Biochemist: How can an antibody grip a site where leucines and prolines lie beside an arginine and polar groups that are costly to bury unpaired? The target is MCM7 factor from Neognathae.

Target: ITDTHTGEALRLLEASRDSLKGDPEPSNRCPRPSEAIFGLLRELGGRGRQLPLPHALQVLGARGFTPGQVRAALAEYQALDVLQVNHNHITFI

Starting Fv: VH: EVQLQQSGAEVVRSGASVKLSCTASGFTISDFVMHWVKQRPEKGLEWIGWIYGSVAIYYVPKFQGKATMTADTSSNTAYLQLSSLTSEDTAVYYCNAQTIYGGILISYWGQGTLVTVSA VL: DIVMTQSQKFMSTSVGDRVSITCKASQNVYNIFAWYQQKPGQSPKLMIYSATKRATGVPDRFTGSGSGTDFTLTISNMQSEDLADYFCQQDNKAPITFGAGTKLELK

This is the structural model for those sequences.
Amino acid sequence: ITDTHTGEALRLLEASRDSLKGDPEPSNRCPRPSEAIFGLLRELGGRGRQLPLPHALQVLGARGFTPGQVRAALAEYQALDVLQVNHNHITFI
Amino acid sequence: EVQLQQSGAEVVRSGASVKLSCTASGFTISDFVMHWVKQRPEKGLEWIGWIYGSVAIYYVPKFQGKATMTADTSSNTAYLQLSSLTSEDTAVYYCNAQTIYGGILISYWGQGTLVTVSA
Amino acid sequence: DIVMTQSQKFMSTSVGDRVSITCKASQNVYNIFAWYQQKPGQSPKLMIYSATKRATGVPDRFTGSGSGTDFTLTISNMQSEDLADYFCQQDNKAPITFGAGTKLELK
């Protein structure tokens, strides 16, 4: 349930996130929607490698995230090789 | 061949209900987020909501109570039911299937179903 | 609701022209933004998603640009099959909303 950074992939992801969004003063207090979504996805996935996509969408939808926000987050983080999305699940790399 | 085939045009009385269908071929609807969109010439495009895996459902607030989305994976068909029809419900209704594969957004549209509400 | 404004309802153009269609969001939508094409009697077709990414099968003469609140769809070397309505759409905040459209017409 934390936004804990635990590896080189996460540091690289954060750097790429900042360059993509162009936010001039992003602190860890005000995450972009994609950052919040990724945090929740990691939380839901726990120590597992895979997270069922329907479950992820249900939880994220209940938290008020739109399908577009979720799609954008998944695309961003897949491009950074932190996760892979297929039709049925998210695989964390 | 990928296709979303929607049910035929409907002419229905005010106050009645109608159930529209959207059947997929070439892909499995449970792998996609199924969206419904309403289009009227004066009002443009309006998103109704989305359904994923029959259990994850979101309705735009103005459509809560008006629209009911369901999906039947055995028939590979999504449904939109509209209740208590009024003239404001006369429109073309589209289904739209979306997913992400390999970082690419895949988006398929049905051909649309015209619903005409008569007094 | 986030209002998506396309200031021009109609644009006259000729085959071969470079055409730019603009859309302004009433608040920040980041890059959670898409362009759709719709021809008479047809369903909408996704052209650009994530503000700049072309959907599968969309010719490279279609280019999306912008972020935040100001977005542009540019068609280089306009072709007769590009005559259509073009709608912008945001999906950053529910409800998902669309612009009113810009219709490209032949001079």

Structural biologist: The structures and binding changes here are computed, not measured. Numbering runs sequentially along each chain.

Biochemist: The first candidate combines heavy-chain D31T and L105Q with light-chain I32Y and N92L.

Structural biologist: The original residues touch, respectively, target H87, R71, the G68/Q69/A72 patch, and Q69. Predicted binding is reduced. No reliable pose emerges, so the cause is unclear.

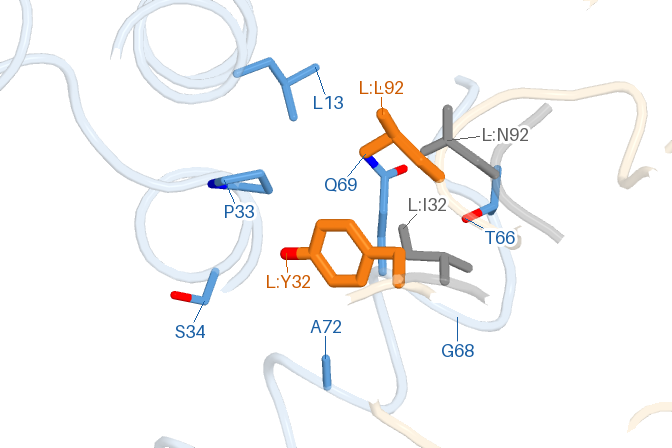
Light-chain I32Y and N92L near target G68 and Q69, with old side chains gray, new ones orange and target residues blue. In every panel, a dashed line is a polar contact in that particular model; the discussion ignores those that don't recur across predictions.

Biochemist: What about heavy-chain S30T, G53D, Q98N and Y101D?

Structural biologist: Q98 hydrogen-bonds to target R71, and Y101 lies against target N86 and H87; the others lack steady contacts. This set is expected to hurt. Its pose is uncertain, though shortening both contacting residues might contribute.

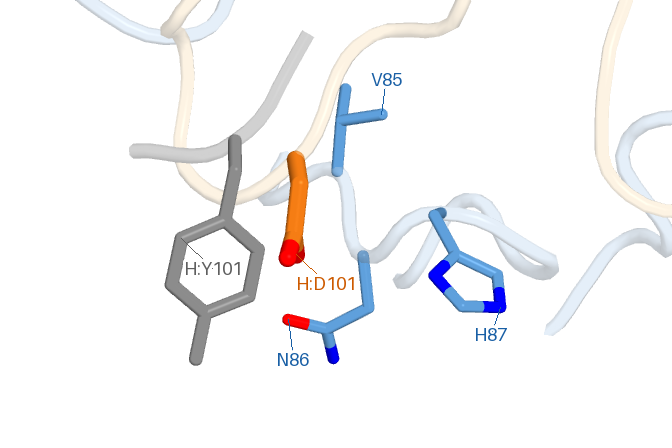
Heavy-chain Y101D near target V85, N86 and H87.

Biochemist: And heavy-chain L105Q with light-chain D91E?

Structural biologist: L105 rests on target R71, while D91 salt-bridges that arginine and hydrogen-bonds to target T66 and G68. Predicted binding is greatly improved, making this the best design so far. Q105 adds a hydrogen bond to R71, and E91 keeps the salt bridge. The pose shifts, bringing heavy-chain I100 against target P67 and V70. Glutamate's longer reach may allow this, but neither mutation is isolated.

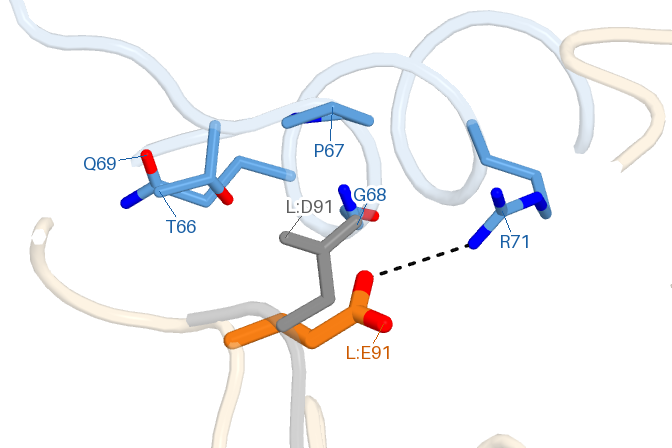
Light-chain D91E near target T66, G68 and R71.

Biochemist: From there, heavy-chain D31K, G53D and Q105L with light-chain F33L?

Structural biologist: Only D31 and Q105 contact the target, at H87 and R71. The candidate is predicted to bind much worse. K31 still touches H87, but L105 cannot keep the side-chain hydrogen bond. The pose moves and heavy-chain Y52 loses its bond to target H87, plausibly adding to the cost.

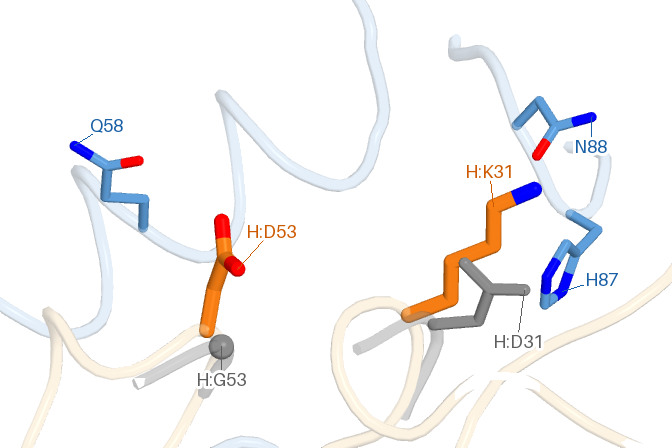
Heavy-chain D31K and G53D near target Q58 and H87, with the old binder overlaid on the new pose.

Biochemist: How about heavy-chain Q98Y, T99E and I100M with light-chain E91N?

Structural biologist: All four original residues contact target R71, E91 through its salt bridge. Predicted binding is sharply reduced. There is no dependable pose, but disturbing so many of the arginine's partners may be responsible.

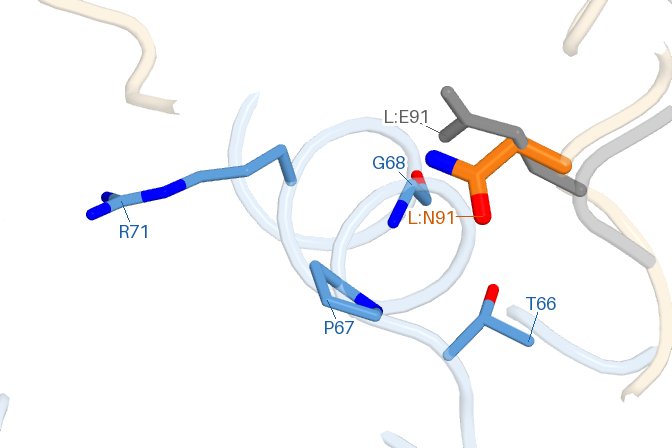
Light-chain E91N near target T66, G68 and R71.

Biochemist: And heavy-chain G53D, G103E and Q105L with light-chain I96V?

Structural biologist: Only Q105 has a steady partner, target R71. These mutations are expected to help, and this becomes the best design so far. D53 meets target P54, E103's backbone bonds to R71, L105 rests against R71, and V96 grazes target T66. Heavy-chain V55 and A56 gain packing too. Broader contact may explain the gain; the glutamine at 105 is evidently dispensable here.

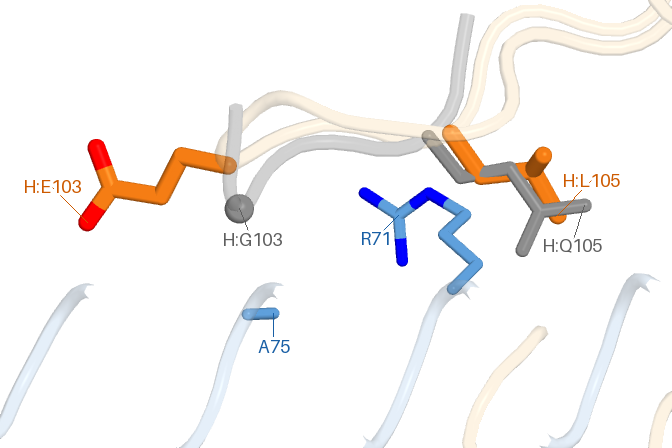
Heavy-chain Q105L and G103E near target R71 and A75.

Biochemist: On that background, heavy-chain D31K, Y52K, E103G and I104Y?

Structural biologist: D31 touches target H87; Y52 covers target L53, P54 and L57 and bonds to H87's backbone. The backbones of E103 and I104 bond to target R71. This is predicted to bind far worse, with no trustworthy pose. Lysine may suit Y52's nonpolar patch poorly.

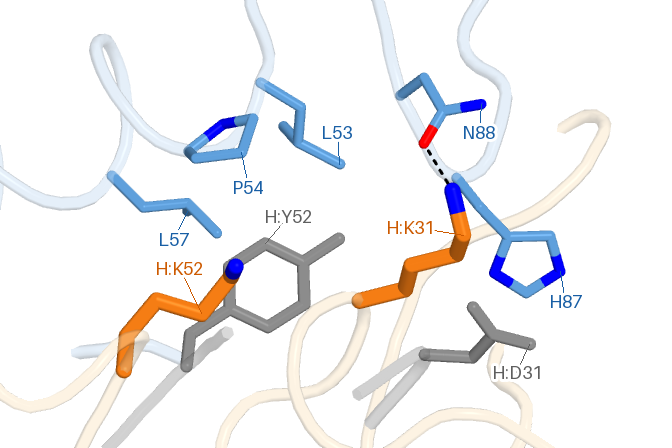
Heavy-chain Y52K and D31K near target P54, L57 and H87.

Biochemist: What of heavy-chain Y52M and A56L with light-chain Y30H and K93Y?

Structural biologist: Y52 covers that same patch, A56 meets target L57 and Q58, Y30 meets target P33, and K93 brushes target T66. Predicted binding is reduced. M52 keeps the packing without the hydrogen bond, H30 leaves P33, L56's backbone bonds to Q58, and Y93 stays marginal. The lost tyrosine contacts may outweigh the gains.

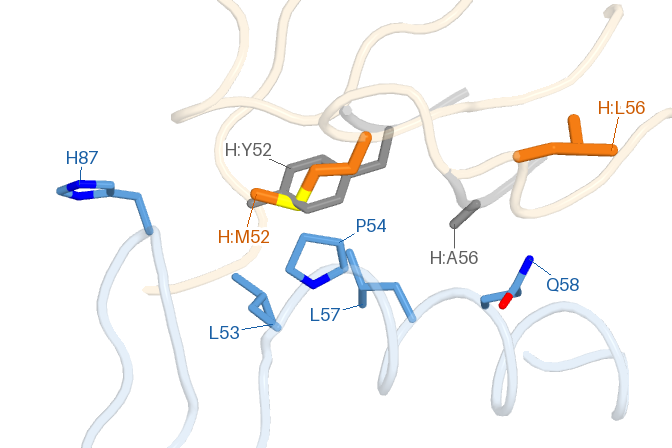
Heavy-chain Y52M and A56L near target L57, Q58 and H87.

Biochemist: And heavy-chain Y52F with Y101E?

Structural biologist: Both tyrosines bond to target H87's backbone, and Y101 also covers target L53, V85 and N86. The pair is expected to hurt badly. Both bonds vanish as the pose shifts; F52 retains target P54 and L57, and E101 only N86. A carboxylate probably fits this partly nonpolar surface poorly.

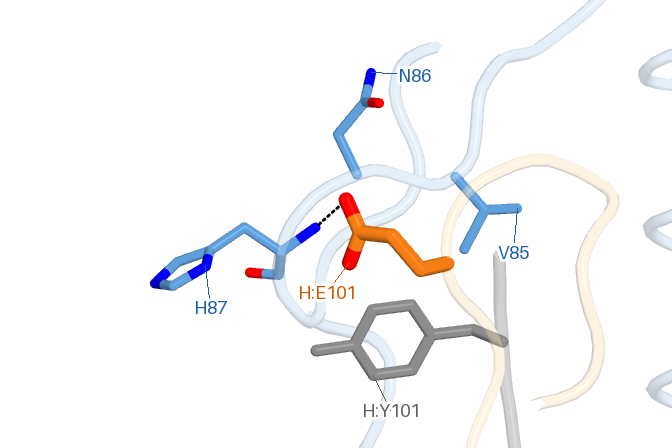
Heavy-chain Y101E near target V85, N86 and H87, with the old binder overlaid on the new pose.

Biochemist: Heavy-chain T99R with light-chain I32F?

Structural biologist: T99 skims target R71, and I32 sits against target G68 and Q69. Predicted binding is greatly reduced. With the pose unresolved, repulsion between arginines and crowding by phenylalanine are only possibilities.

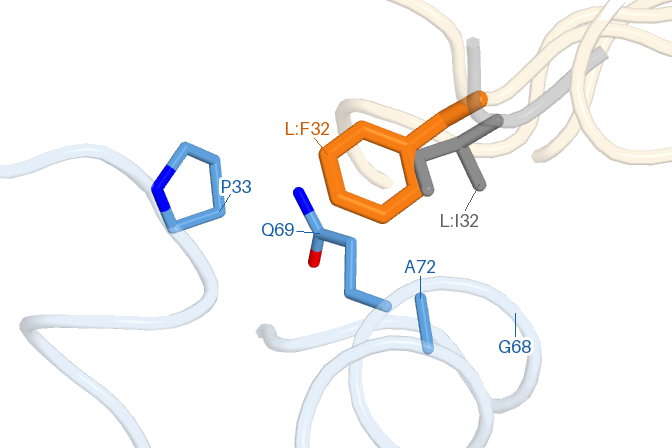
Light-chain I32F near target G68, Q69 and A72.

Biochemist: What about heavy-chain D53V, V55D, Y58N and I100Q?

Structural biologist: D53 and V55 contact target P54, Y58 grazes target G61, and I100 nestles among target L57, P67, V70 and R71. This is predicted to bind much worse. In a shifted pose, V53 loses contact, D55 brushes target Q58, and N58 bonds to G61's backbone. Q100 retains only R71, suggesting that lost hydrophobic packing matters.

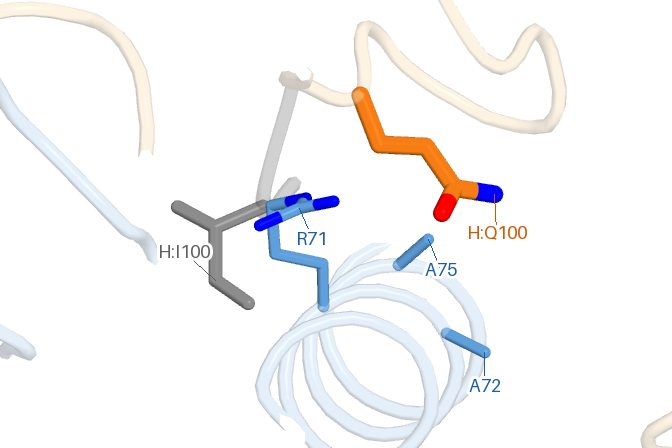
Heavy-chain I100Q near target R71, with the old binder overlaid on the new pose.

Biochemist: And heavy-chain D31K and Y52K with light-chain E91D and V96L?

Structural biologist: D31 and Y52 contact target H87, E91 holds target T66 and G68, and V96 skims T66. Predicted binding is strongly reduced. K31 moves to target N88, K52 loses target L53 and H87, D91 keeps the hydrogen bonds, and L96 has no steady partner. Heavy-chain Y101 also loses its H87 bond, so loosening there seems a likely cause.

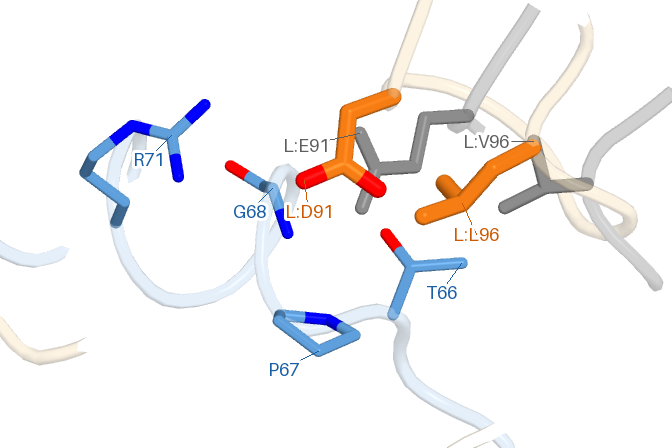
Light-chain E91D and V96L near target T66 and G68.

Biochemist: Heavy-chain I100S with light-chain E91H?

Structural biologist: I100 covers the hydrophobic patch around target P67, and E91 bonds to neighboring T66 and G68. These are expected to hurt severely. No pose is convincing, but serine may leave a gap and histidine may disrupt those bonds.

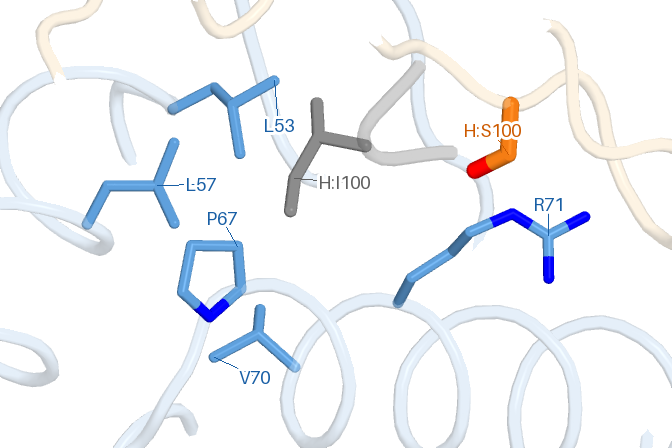
Heavy-chain I100S near target L57, P67 and V70, with the variant overlaid on the earlier pose.

Biochemist: Heavy-chain I100L with light-chain A94L?

Structural biologist: I100 occupies that patch, while A94 just reaches target G64 and T66. Predicted binding is essentially unchanged, so neither is kept. L100 preserves the packing and adds target L53, and L94 makes fuller contact. Losses elsewhere, including heavy-chain Y52's bond to target H87, may offset this.

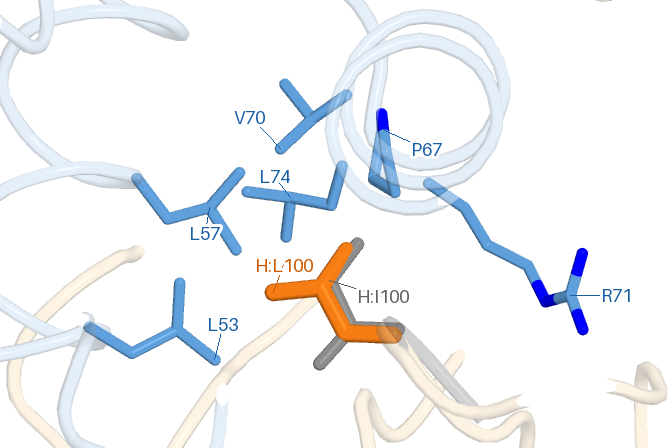
Heavy-chain I100L near target L53, L57, P67 and V70.

Biochemist: How about heavy-chain S30A, I104T and I106L with light-chain N31D?

Structural biologist: Only I104 has a steady contact, from its backbone to target R71. The candidate is predicted to bind about as well and is not adopted. None of the replacements engages the target steadily, suggesting that bond contributes little.

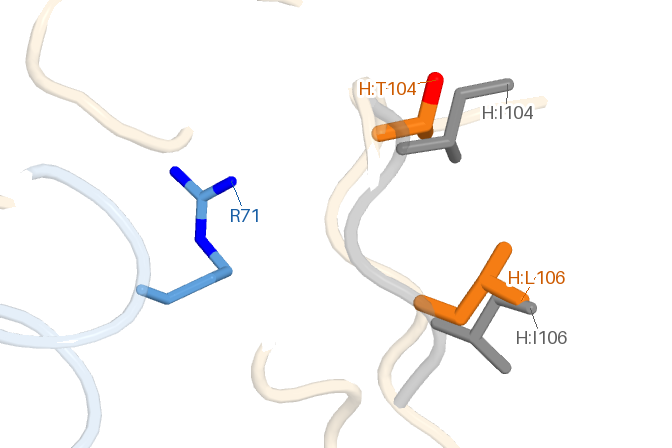
Heavy-chain I104T and I106L near target R71.

Biochemist: And heavy-chain Y101S and G102S with light-chain Y30F and V96I?

Structural biologist: Y101 spans target L53 and V85 through H87, G102's backbone bonds to target R71, Y30 meets target P33, and V96 grazes target T66. Predicted binding is roughly unchanged, and the best design so far stands. S101 retains only V85, while the other replacements preserve their contacts. Perhaps small, neutral serine avoids a penalty that acids pay at 101; contacts alone don't explain this tolerance.

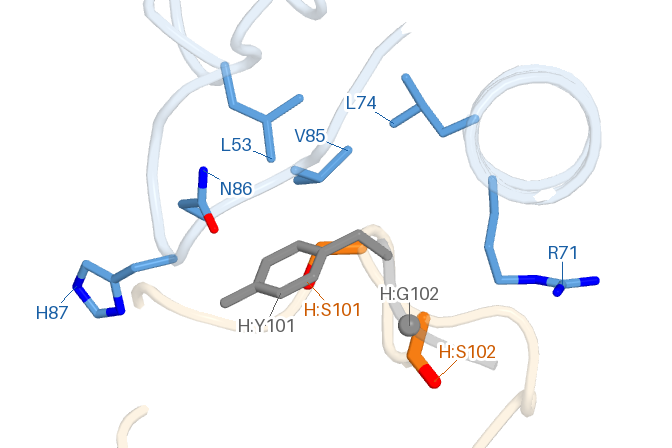
Heavy-chain Y101S and G102S near target R71, V85 and H87.

Biochemist: Which design is best overall?

Structural biologist: The sixth candidate, predicted to bind far better than the start, with a confidently modelled interface. It carries heavy-chain G53D and G103E and light-chain D91E and I96V.

Final Fv: VH: EVQLQQSGAEVVRSGASVKLSCTASGFTISDFVMHWVKQRPEKGLEWIGWIYDSVAIYYVPKFQGKATMTADTSSNTAYLQLSSLTSEDTAVYYCNAQTIYGEILISYWGQGTLVTVSA VL: DIVMTQSQKFMSTSVGDRVSITCKASQNVYNIFAWYQQKPGQSPKLMIYSATKRATGVPDRFTGSGSGTDFTLTISNMQSEDLADYFCQQENKAPVTFGAGTKLELK

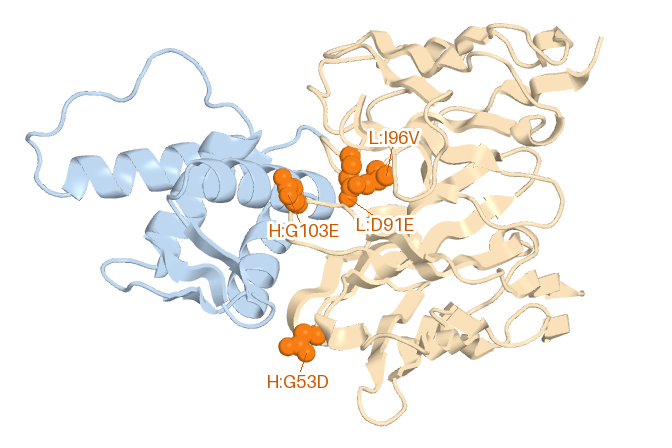
The final complex, with the target pale blue, the binder pale orange and side chains that differ from the start as orange spheres.

Biochemist: So what does this target want?

Structural biologist: The predictions favor nonpolar cover for target L57, P67 and V70, with isoleucine or leucine at heavy-chain 100 alongside heavy-chain W50. Tyrosine suits heavy-chain 52, combining packing with a hydrogen bond to target H87. Light-chain 91 favors glutamate beside target T66 and G68, while heavy-chain backbone groups at 102 to 104 pair with target R71.

Because mutations come in groups, the warnings are inferences: avoid polar residues at heavy-chain 100, acids at heavy-chain 101, lysine at heavy-chain 31 or 52, charge at heavy-chain 99, aromatics at light-chain 32, and losing the acid at light-chain 91.